Shaping a minibinder against a PD(D/E)XK endonuclease domain

A surface rich in lysine, asparagine and histidine is awkward to bind. Its polar groups are already well served by water, so a binder must compensate for the hydrogen bonds it displaces, and this site offers little nonpolar surface beyond a tryptophan and a leucine. The target is a PD(D/E)XK endonuclease domain-containing protein from Candidatus Nitrosopelagicus sp. Nothing here was measured; structures and binding effects alike are computational predictions.

The target sequence is: MSEKENSKQITGNAGLFYASYQLAKRGWNVLPTSRNSKGPDLFIYSQDGKKMYKIQVKALSKHNHINPGKMDSWLMNDIIIICTNVYSNPEIYIGKPKQFTVNKHGWIQKDSYTKFKDNWKIIK

The starting binder, 86 residues long, is: MSKKTRELLEKFYDMAKMLIPGYEGLDDDTVDYLKEVVKKLKKQKDISEGSKNVIKLVEKIVAKGDKATLDEVKEGYEEAKKVLSQ

The predicted pose of the binder on its target:
């Protein structure tokens, strides 16, 4: 694995663990997937077991545009968590997959997802 | 300018336009995206001198990656804007 491939994996893991911490302190049981080629990065469930969410985490070293990747994989999730600036002061943006506007080039622009900052109310 | 060349130049132009406000540098996904744009642009035939200048500027940005400065991104942006306005 190249140094660049390792860096992307580390960034992804940093965002995954930060999002998991934020979910856990809000009372969720968090189950990271070990091989996420076909589904969400996290399954979470409430303490009483009655609520469950499939979550994809998109991690960035910067506050930049998001590449959602394959749309069929994106749309499998109940919730998208974007975690920016993972190596400094991480910030969290939360929305449902269809709430994100994808431009004509396939990117979610950084100013278009700002409104989802700390939008924890949709994970309840 | 061919439809394909215009489309590729617009991909860079629109990406640079998005990056410039509150510039924090390029992340790895952005670098990979721009590498593909340059690769495809270099396959185009009979391109203008202006388009060649954009290719050179984007190559410099891609080569510097997370070290590319705001001024370098702005320079590429302004050159692409000029070429696309023709």

The binder meets the target with its first two helices and the loop between them. Each variant makes replacements in the best binder so far, called the reference, and is compared with it.

For Asp28Thr, computed binding is essentially unaltered. Asp28, in the binder's second helix, rests against target Lys8, whereas threonine only grazes target Lys4 and Lys8. Contacts gained elsewhere, including a hydrogen bond from binder Tyr33 to target Trp107, may offset the losses. The starting design remains the reference.

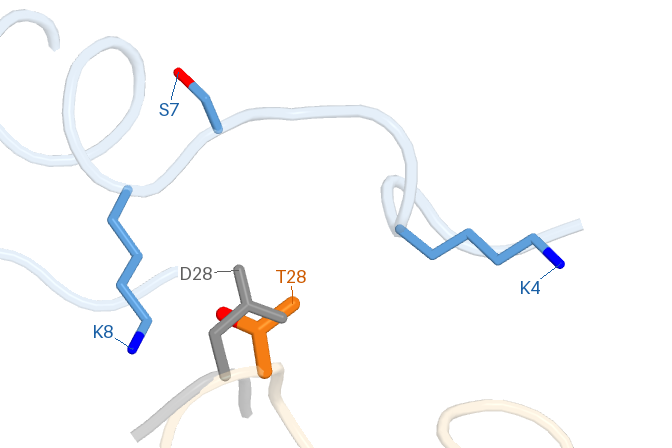
Asp28Thr is shown with the old side chain in gray, the new one in orange, and target Lys4, Ser7 and Lys8 in blue. These views use one predicted model apiece and draw its polar contacts as dashes; the discussion ignores those that don't recur across predictions.

Under Glu10Gln/Leu19Gly/Leu26Met/Tyr33Leu, predicted affinity goes down sharply. The first three positions only brush the target, while binder Tyr33 lies against target Trp107. No reliable bound arrangement emerges, so explanations are tentative: the aromatic contact may be missed, or glycine may loosen the first helix.

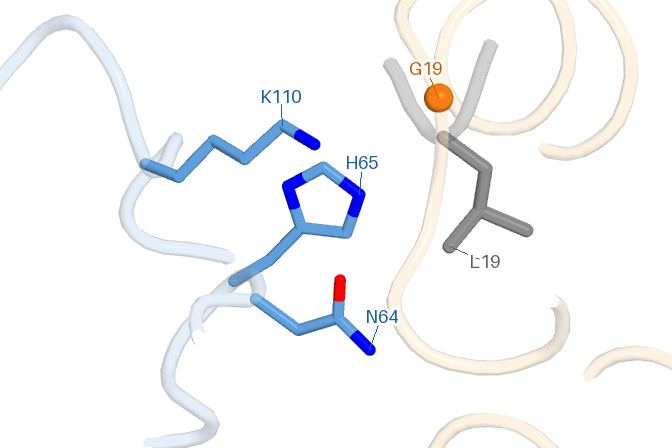
Leu19Gly is overlaid on the earlier pose, near target Asn64, His65 and Lys110.

Given Gly25Tyr/Tyr33Ala, the variant is expected to fall short of the reference. In the binder's loop, Gly25 hydrogen-bonds through its backbone to target Asn64. Tyrosine may restrict that backbone, and alanine removes the ring beside target Trp107, but the new complex is too uncertain to confirm either cause.

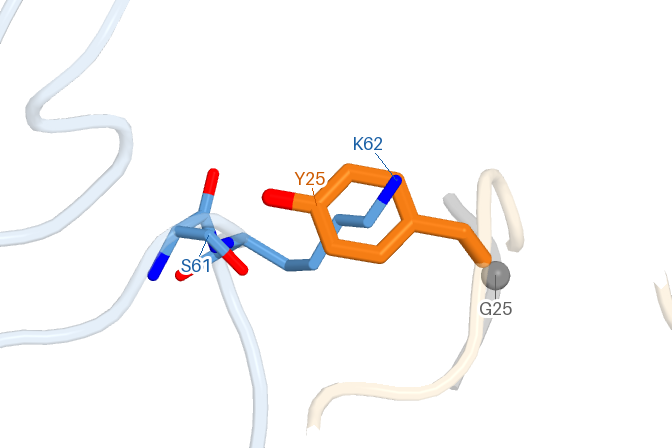
Gly25Tyr is overlaid on the earlier pose, near target Ser61 and Lys62.

The Gly22Ser variant is predicted to bind about as strongly as the reference. This loop glycine skims target Lys110, and serine forms a backbone hydrogen bond to it. Such a bond may do little more than replace one to water. Glycine stays.

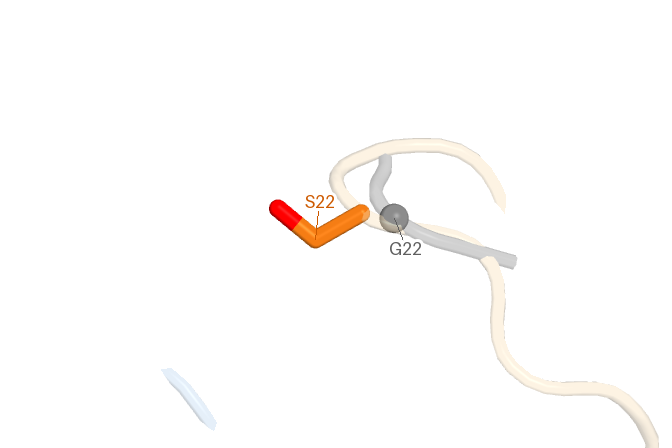
Gly22Ser is shown with no target residue near enough to draw.

When you put Met18Gly/Asp27Leu into the binder, modelled affinity falls steeply. Met18, in the first helix, lies against target His65 and Gln109, and the loop's Asp27 hydrogen-bonds to target Asn64. The variant cannot be placed reliably, perhaps because glycine offers no side chain and leucine's cannot hydrogen-bond.

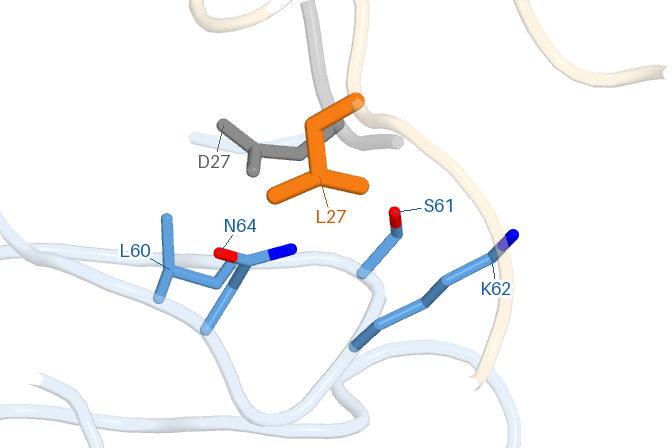
Asp27Leu is shown with target Leu60, Ser61, Lys62 and Asn64.

For Asp29Glu/Glu36Lys, computed binding is tighter. In the second helix, Asp29 pairs with target Lys8 and touches target Trp107, yet glutamate makes only glancing contact. Position 36 has no lasting partner before or after. These local contacts do not explain the gain, though the interface may settle better overall: binder Met18 now reaches target Trp107 and Lys110, and binder Tyr33 hydrogen-bonds to that tryptophan. Both replacements enter the reference.

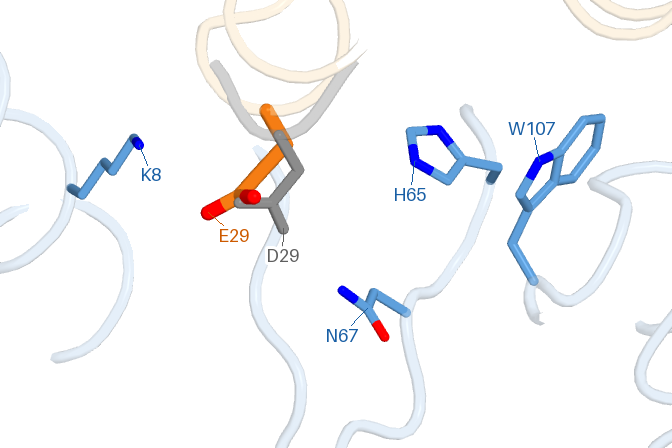
Asp29Glu is shown with target Lys8, His65, Asn67 and Trp107.

Under Met15Leu/Met18Phe/Leu19Asn/Asp28Leu, predicted affinity drops a long way. Both binder methionines sit against target His65 and Trp107. Branched leucine and rigid phenylalanine may fit poorly where a flexible chain lay, but with four replacements and no dependable complex, none can be singled out.

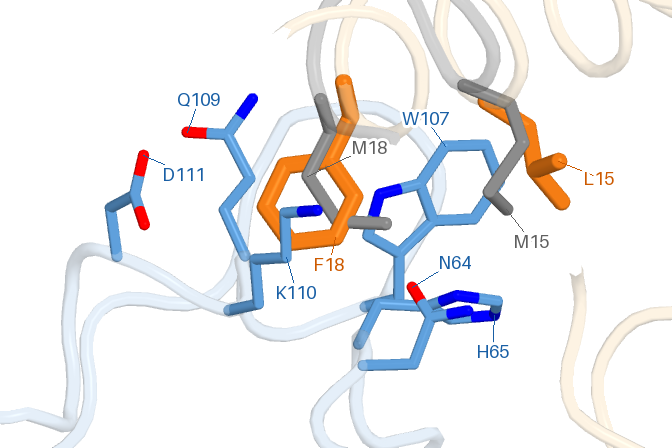
Met18Phe and Met15Leu are shown with target Asn64, His65, Trp107, Gln109, Lys110 and Asp111.

Given Glu10Asp/Asp27Arg/Asp28Asn/Tyr33Glu, binding is expected to fall far short of the reference. Binder Glu10 forms a salt bridge with target Lys104, Asp27 and Asp28 lie against target lysines, and Tyr33 engages target Trp107. The variant's placement is unresolved. Plausibly, arginine is unwelcome beside target Lys62, and glutamate substitutes poorly for an aromatic ring.

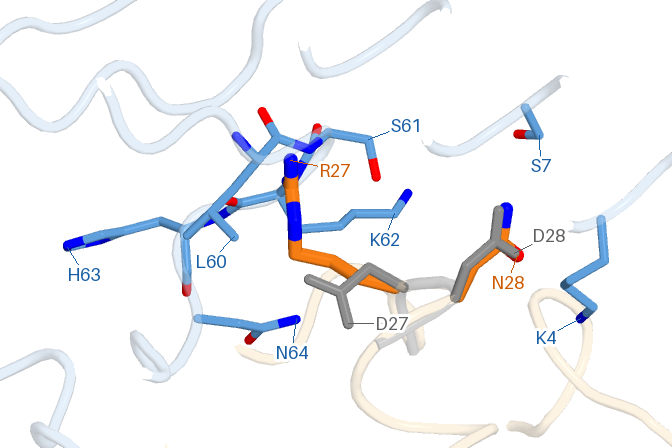
Asp27Arg and Asp28Asn are overlaid on the earlier pose, with target residues including Lys4, Ser7, Lys62 and Asn64.

The Asp14Ser/Asp28Gly/Asp32Met/Lys35Thr variant is predicted to bind much less strongly, and it has no convincing bound position. It relieves the like-charge pairing of binder Lys35 with target Lys4, but removes the aspartates that meet target His105 and Lys8. Losing so much negative charge opposite a lysine-rich surface may outweigh that relief.

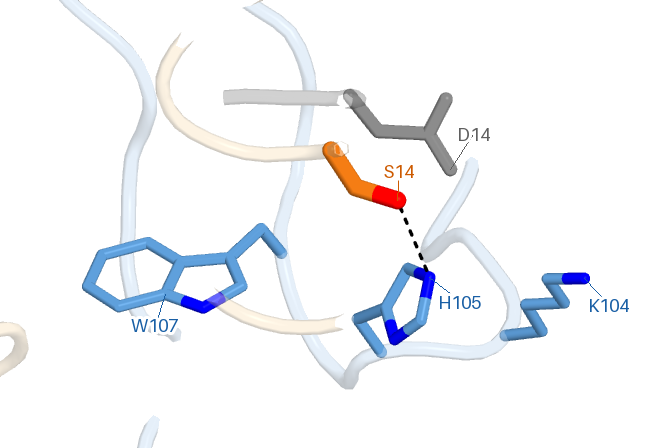
Asp14Ser is shown with target Lys104, His105 and Trp107.

When you put Asp27Trp/Asp28Phe into the binder, modelled affinity falls greatly. Small acids beside target Lys62, Asn64 and Lys8 become bulky aromatics, which probably suit this polar patch poorly. No trustworthy arrangement is available to check that reading.

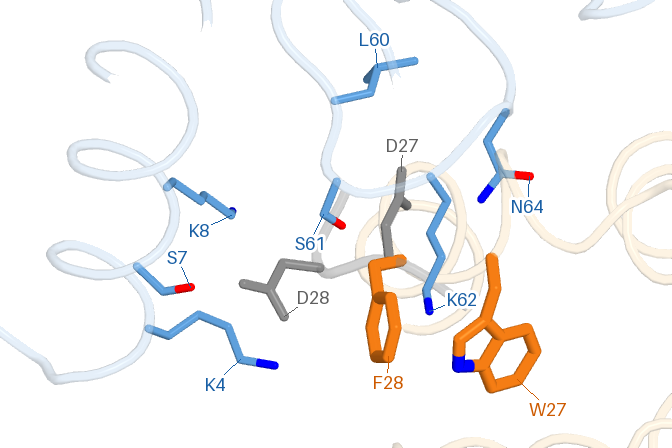
Asp27Trp and Asp28Phe are overlaid on the earlier pose, with target residues including Lys8, Leu60, Lys62 and Asn64.

For Met15Phe/Glu29Asp/Thr30Asp/Ser85Lys, computed binding is far weaker, and the binder sits differently. Its Phe15 keeps contact with target Trp107 but loses target His65, while position 85 stays uninvolved. Binder positions 29 and 30, previously in faint contact, now form salt bridges with target Lys58 and Lys8 respectively. New salt bridges evidently need not make a better interface.

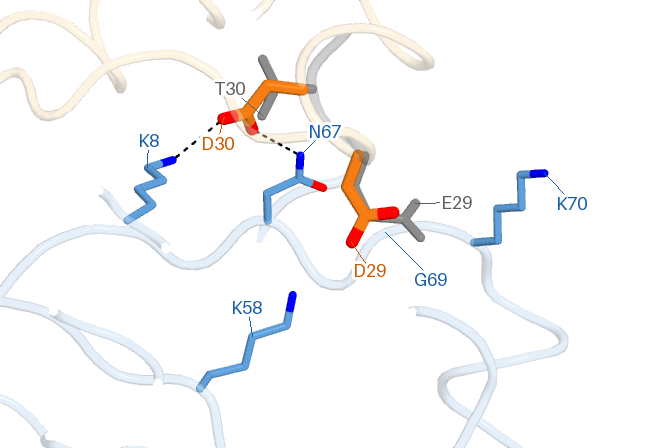
Glu29Asp and Thr30Asp are shown with the old binder overlaid on the new pose, near target Lys8, Lys58, Asn67, Gly69 and Lys70.

Under Met15Glu/Val58Ile, predicted affinity goes down sharply, leaving no credible complex. Binder Val58, in the third helix, has no stable target contact. The likelier cause is therefore the charge placed where methionine met target His65 and Trp107, since stripping water from a carboxylate is costly.

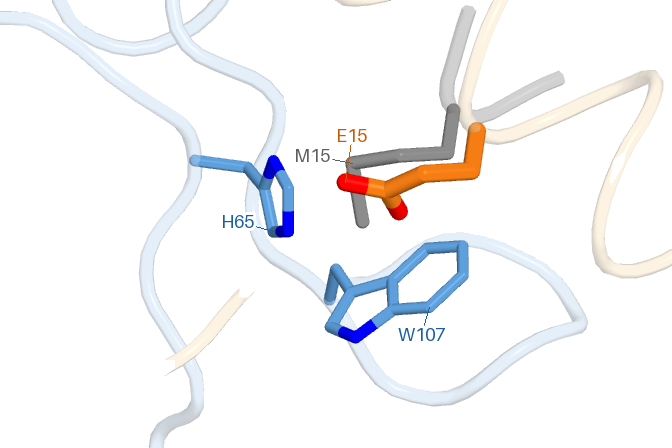
Met15Glu is shown with target His65 and Trp107.

Given Lys11Met/Met15Phe/Pro21Glu/Thr30Gln, the variant is expected to trail the reference. Binder Gln30 gains contact with target Asn64 and Trp107, but positions 11 and 15 let go of target His105 and His65 respectively. Binder position 21 trades a backbone hydrogen bond to target Lys110 for a like charge near target Asp111. The losses seem to dominate.

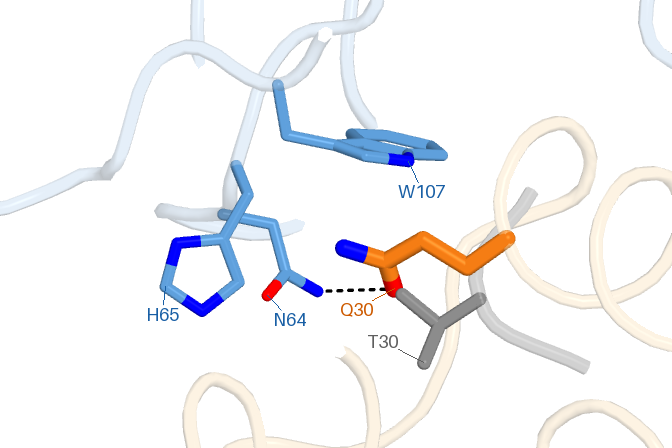
Thr30Gln is shown with target Asn64, His65 and Trp107.

The Met15Lys/Asp27Gln variant is predicted to bind far less strongly. It brings a charge toward target His65 and Trp107 and removes the acid beside target Lys62. Its placement is uncertain, but the outcome is consistent with binder position 15 disfavoring charge of either sign.

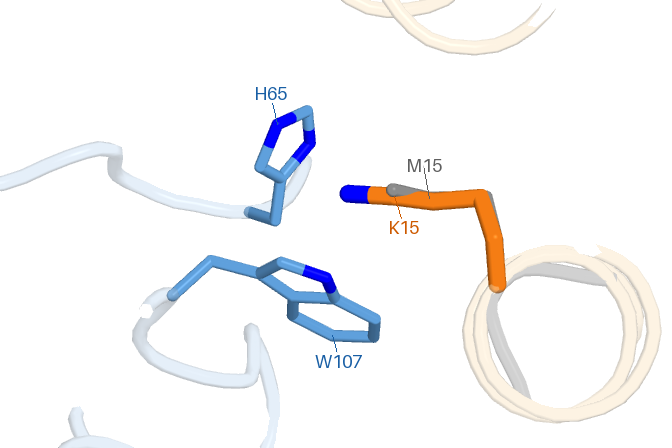
Met15Lys is overlaid on the earlier pose, near target His65 and Trp107.

When you put Lys11Pro/Asp32Glu into the binder, modelled affinity falls. Proline still touches target His105 but may strain the first helix, because it lacks a backbone amide hydrogen. Binder Glu32 keeps aspartate's charge yet loses the salt bridge to target Lys8, suggesting that length matters too.

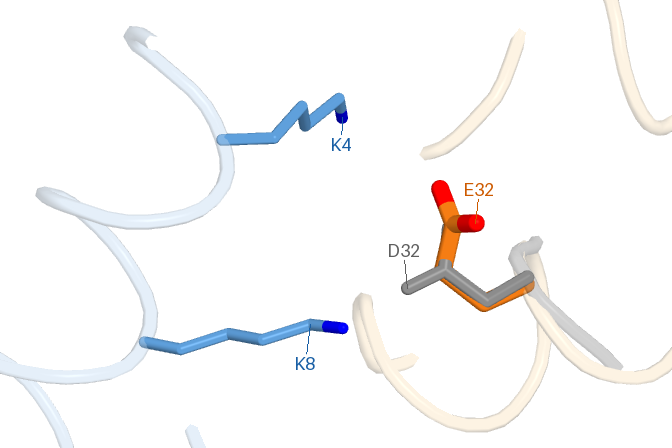
Asp32Glu is shown with target Lys4 and Lys8.

For Thr30Ile, computed binding is tighter. Threonine, in the second helix, only brushes target Asn64 and His65, whereas isoleucine settles against target Asn64 and Trp107. Exchanging a hydroxyl for an ethyl group probably covers the tryptophan's ring better. Neighboring contacts shift as well, but this replacement comes alone, so it earns the credit and joins the reference.

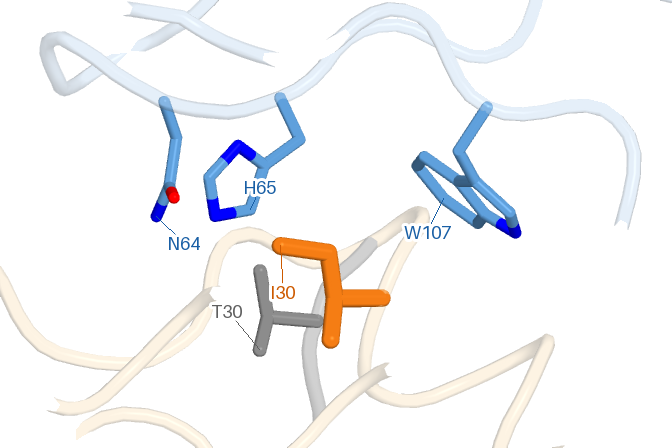
Thr30Ile is shown with target Asn64, His65 and Trp107.

Under Met15Gln/Leu26Pro, predicted affinity goes up. Glutamine preserves methionine's contact with target Trp107 and adds a hydrogen bond to target His65, offering similar reach with a polar but uncharged tip. Binder position 26 hardly meets the target either way, though proline may stiffen the loop. Their contributions cannot be separated, and both are carried forward.

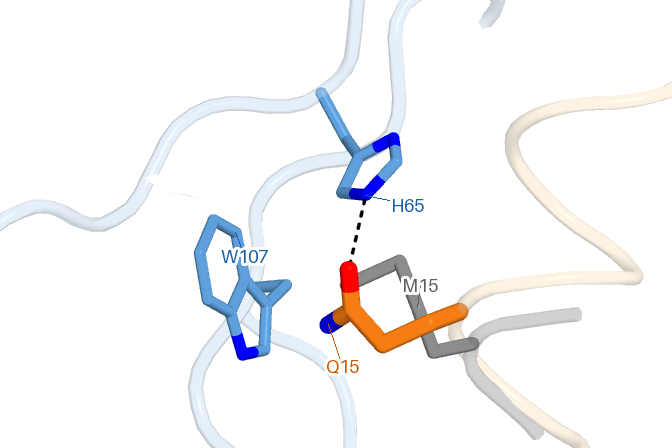
Met15Gln is shown with target His65 and Trp107.

Given Met18Ser/Ile47Leu/Val58Ile/Lys64His, the variant is expected to surpass the reference. Serine gives up methionine's contact with target Trp107, stays against target His65, and hydrogen-bonds to target Gln109, which methionine merely touched. Binder Glu29 also gains a salt bridge to target Lys58. The small hydroxyl may suit this polar spot, although the other replacements, which lack lasting target contacts, could act through the fold. All four are kept.

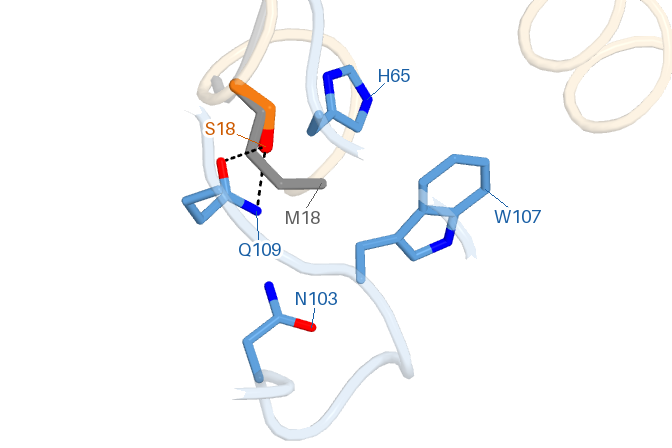
Met18Ser is shown with target His65, Asn103, Trp107 and Gln109.

This variant is the best overall, with a confidently modelled interface and far better predicted binding than the start. It carries Met15Gln/Met18Ser/Leu26Pro/Asp29Glu/Thr30Ile/Glu36Lys/Ile47Leu/Val58Ile/Lys64His.

Its sequence is: MSKKTRELLEKFYDQAKSLIPGYEGPDDEIVDYLKKVVKKLKKQKDLSEGSKNVIKLIEKIVAHGDKATLDEVKEGYEEAKKVLSQ

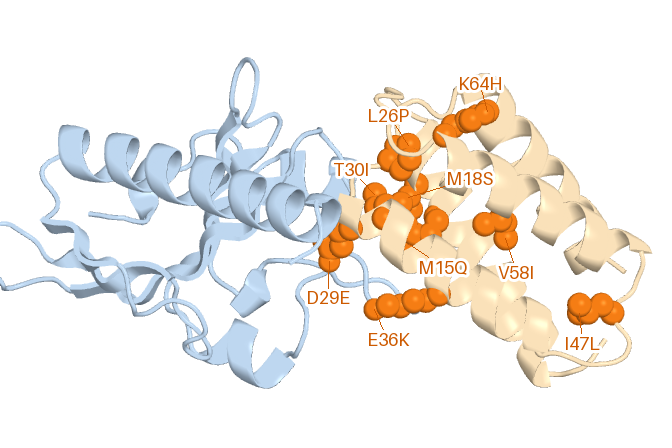
The final complex shows the target in pale blue and the binder in pale orange, with side chains that differ from the start as orange spheres.

The predictions favor a binder that surrounds target Trp107 and answers the polar groups nearby. On the binder, that means a nonpolar isoleucine at position 30, an aromatic tyrosine at 33, and neutral hydrogen-bonding side chains at 15 and 18, facing target His65 and Gln109. Of these, only Ile30 is supported by a replacement made alone.

Acids carry much of the remaining interface. Binder Asp14 meets target Asn103 and His105, binder Glu24 and Asp27 engage the target loop from Lys62 to Asn64, and binder Asp28, Glu29 and Asp32 face target lysines. Backbone hydrogen bonds from binder Pro21 and Gly25 help hold the loop against the target. The predictions disfavor variants with a charge at binder position 15, bulky residues at 25 or 27, glycine or proline in the first helix, or the loss of Tyr33 or of several acids at once, although each of these cautions rests on combined replacements.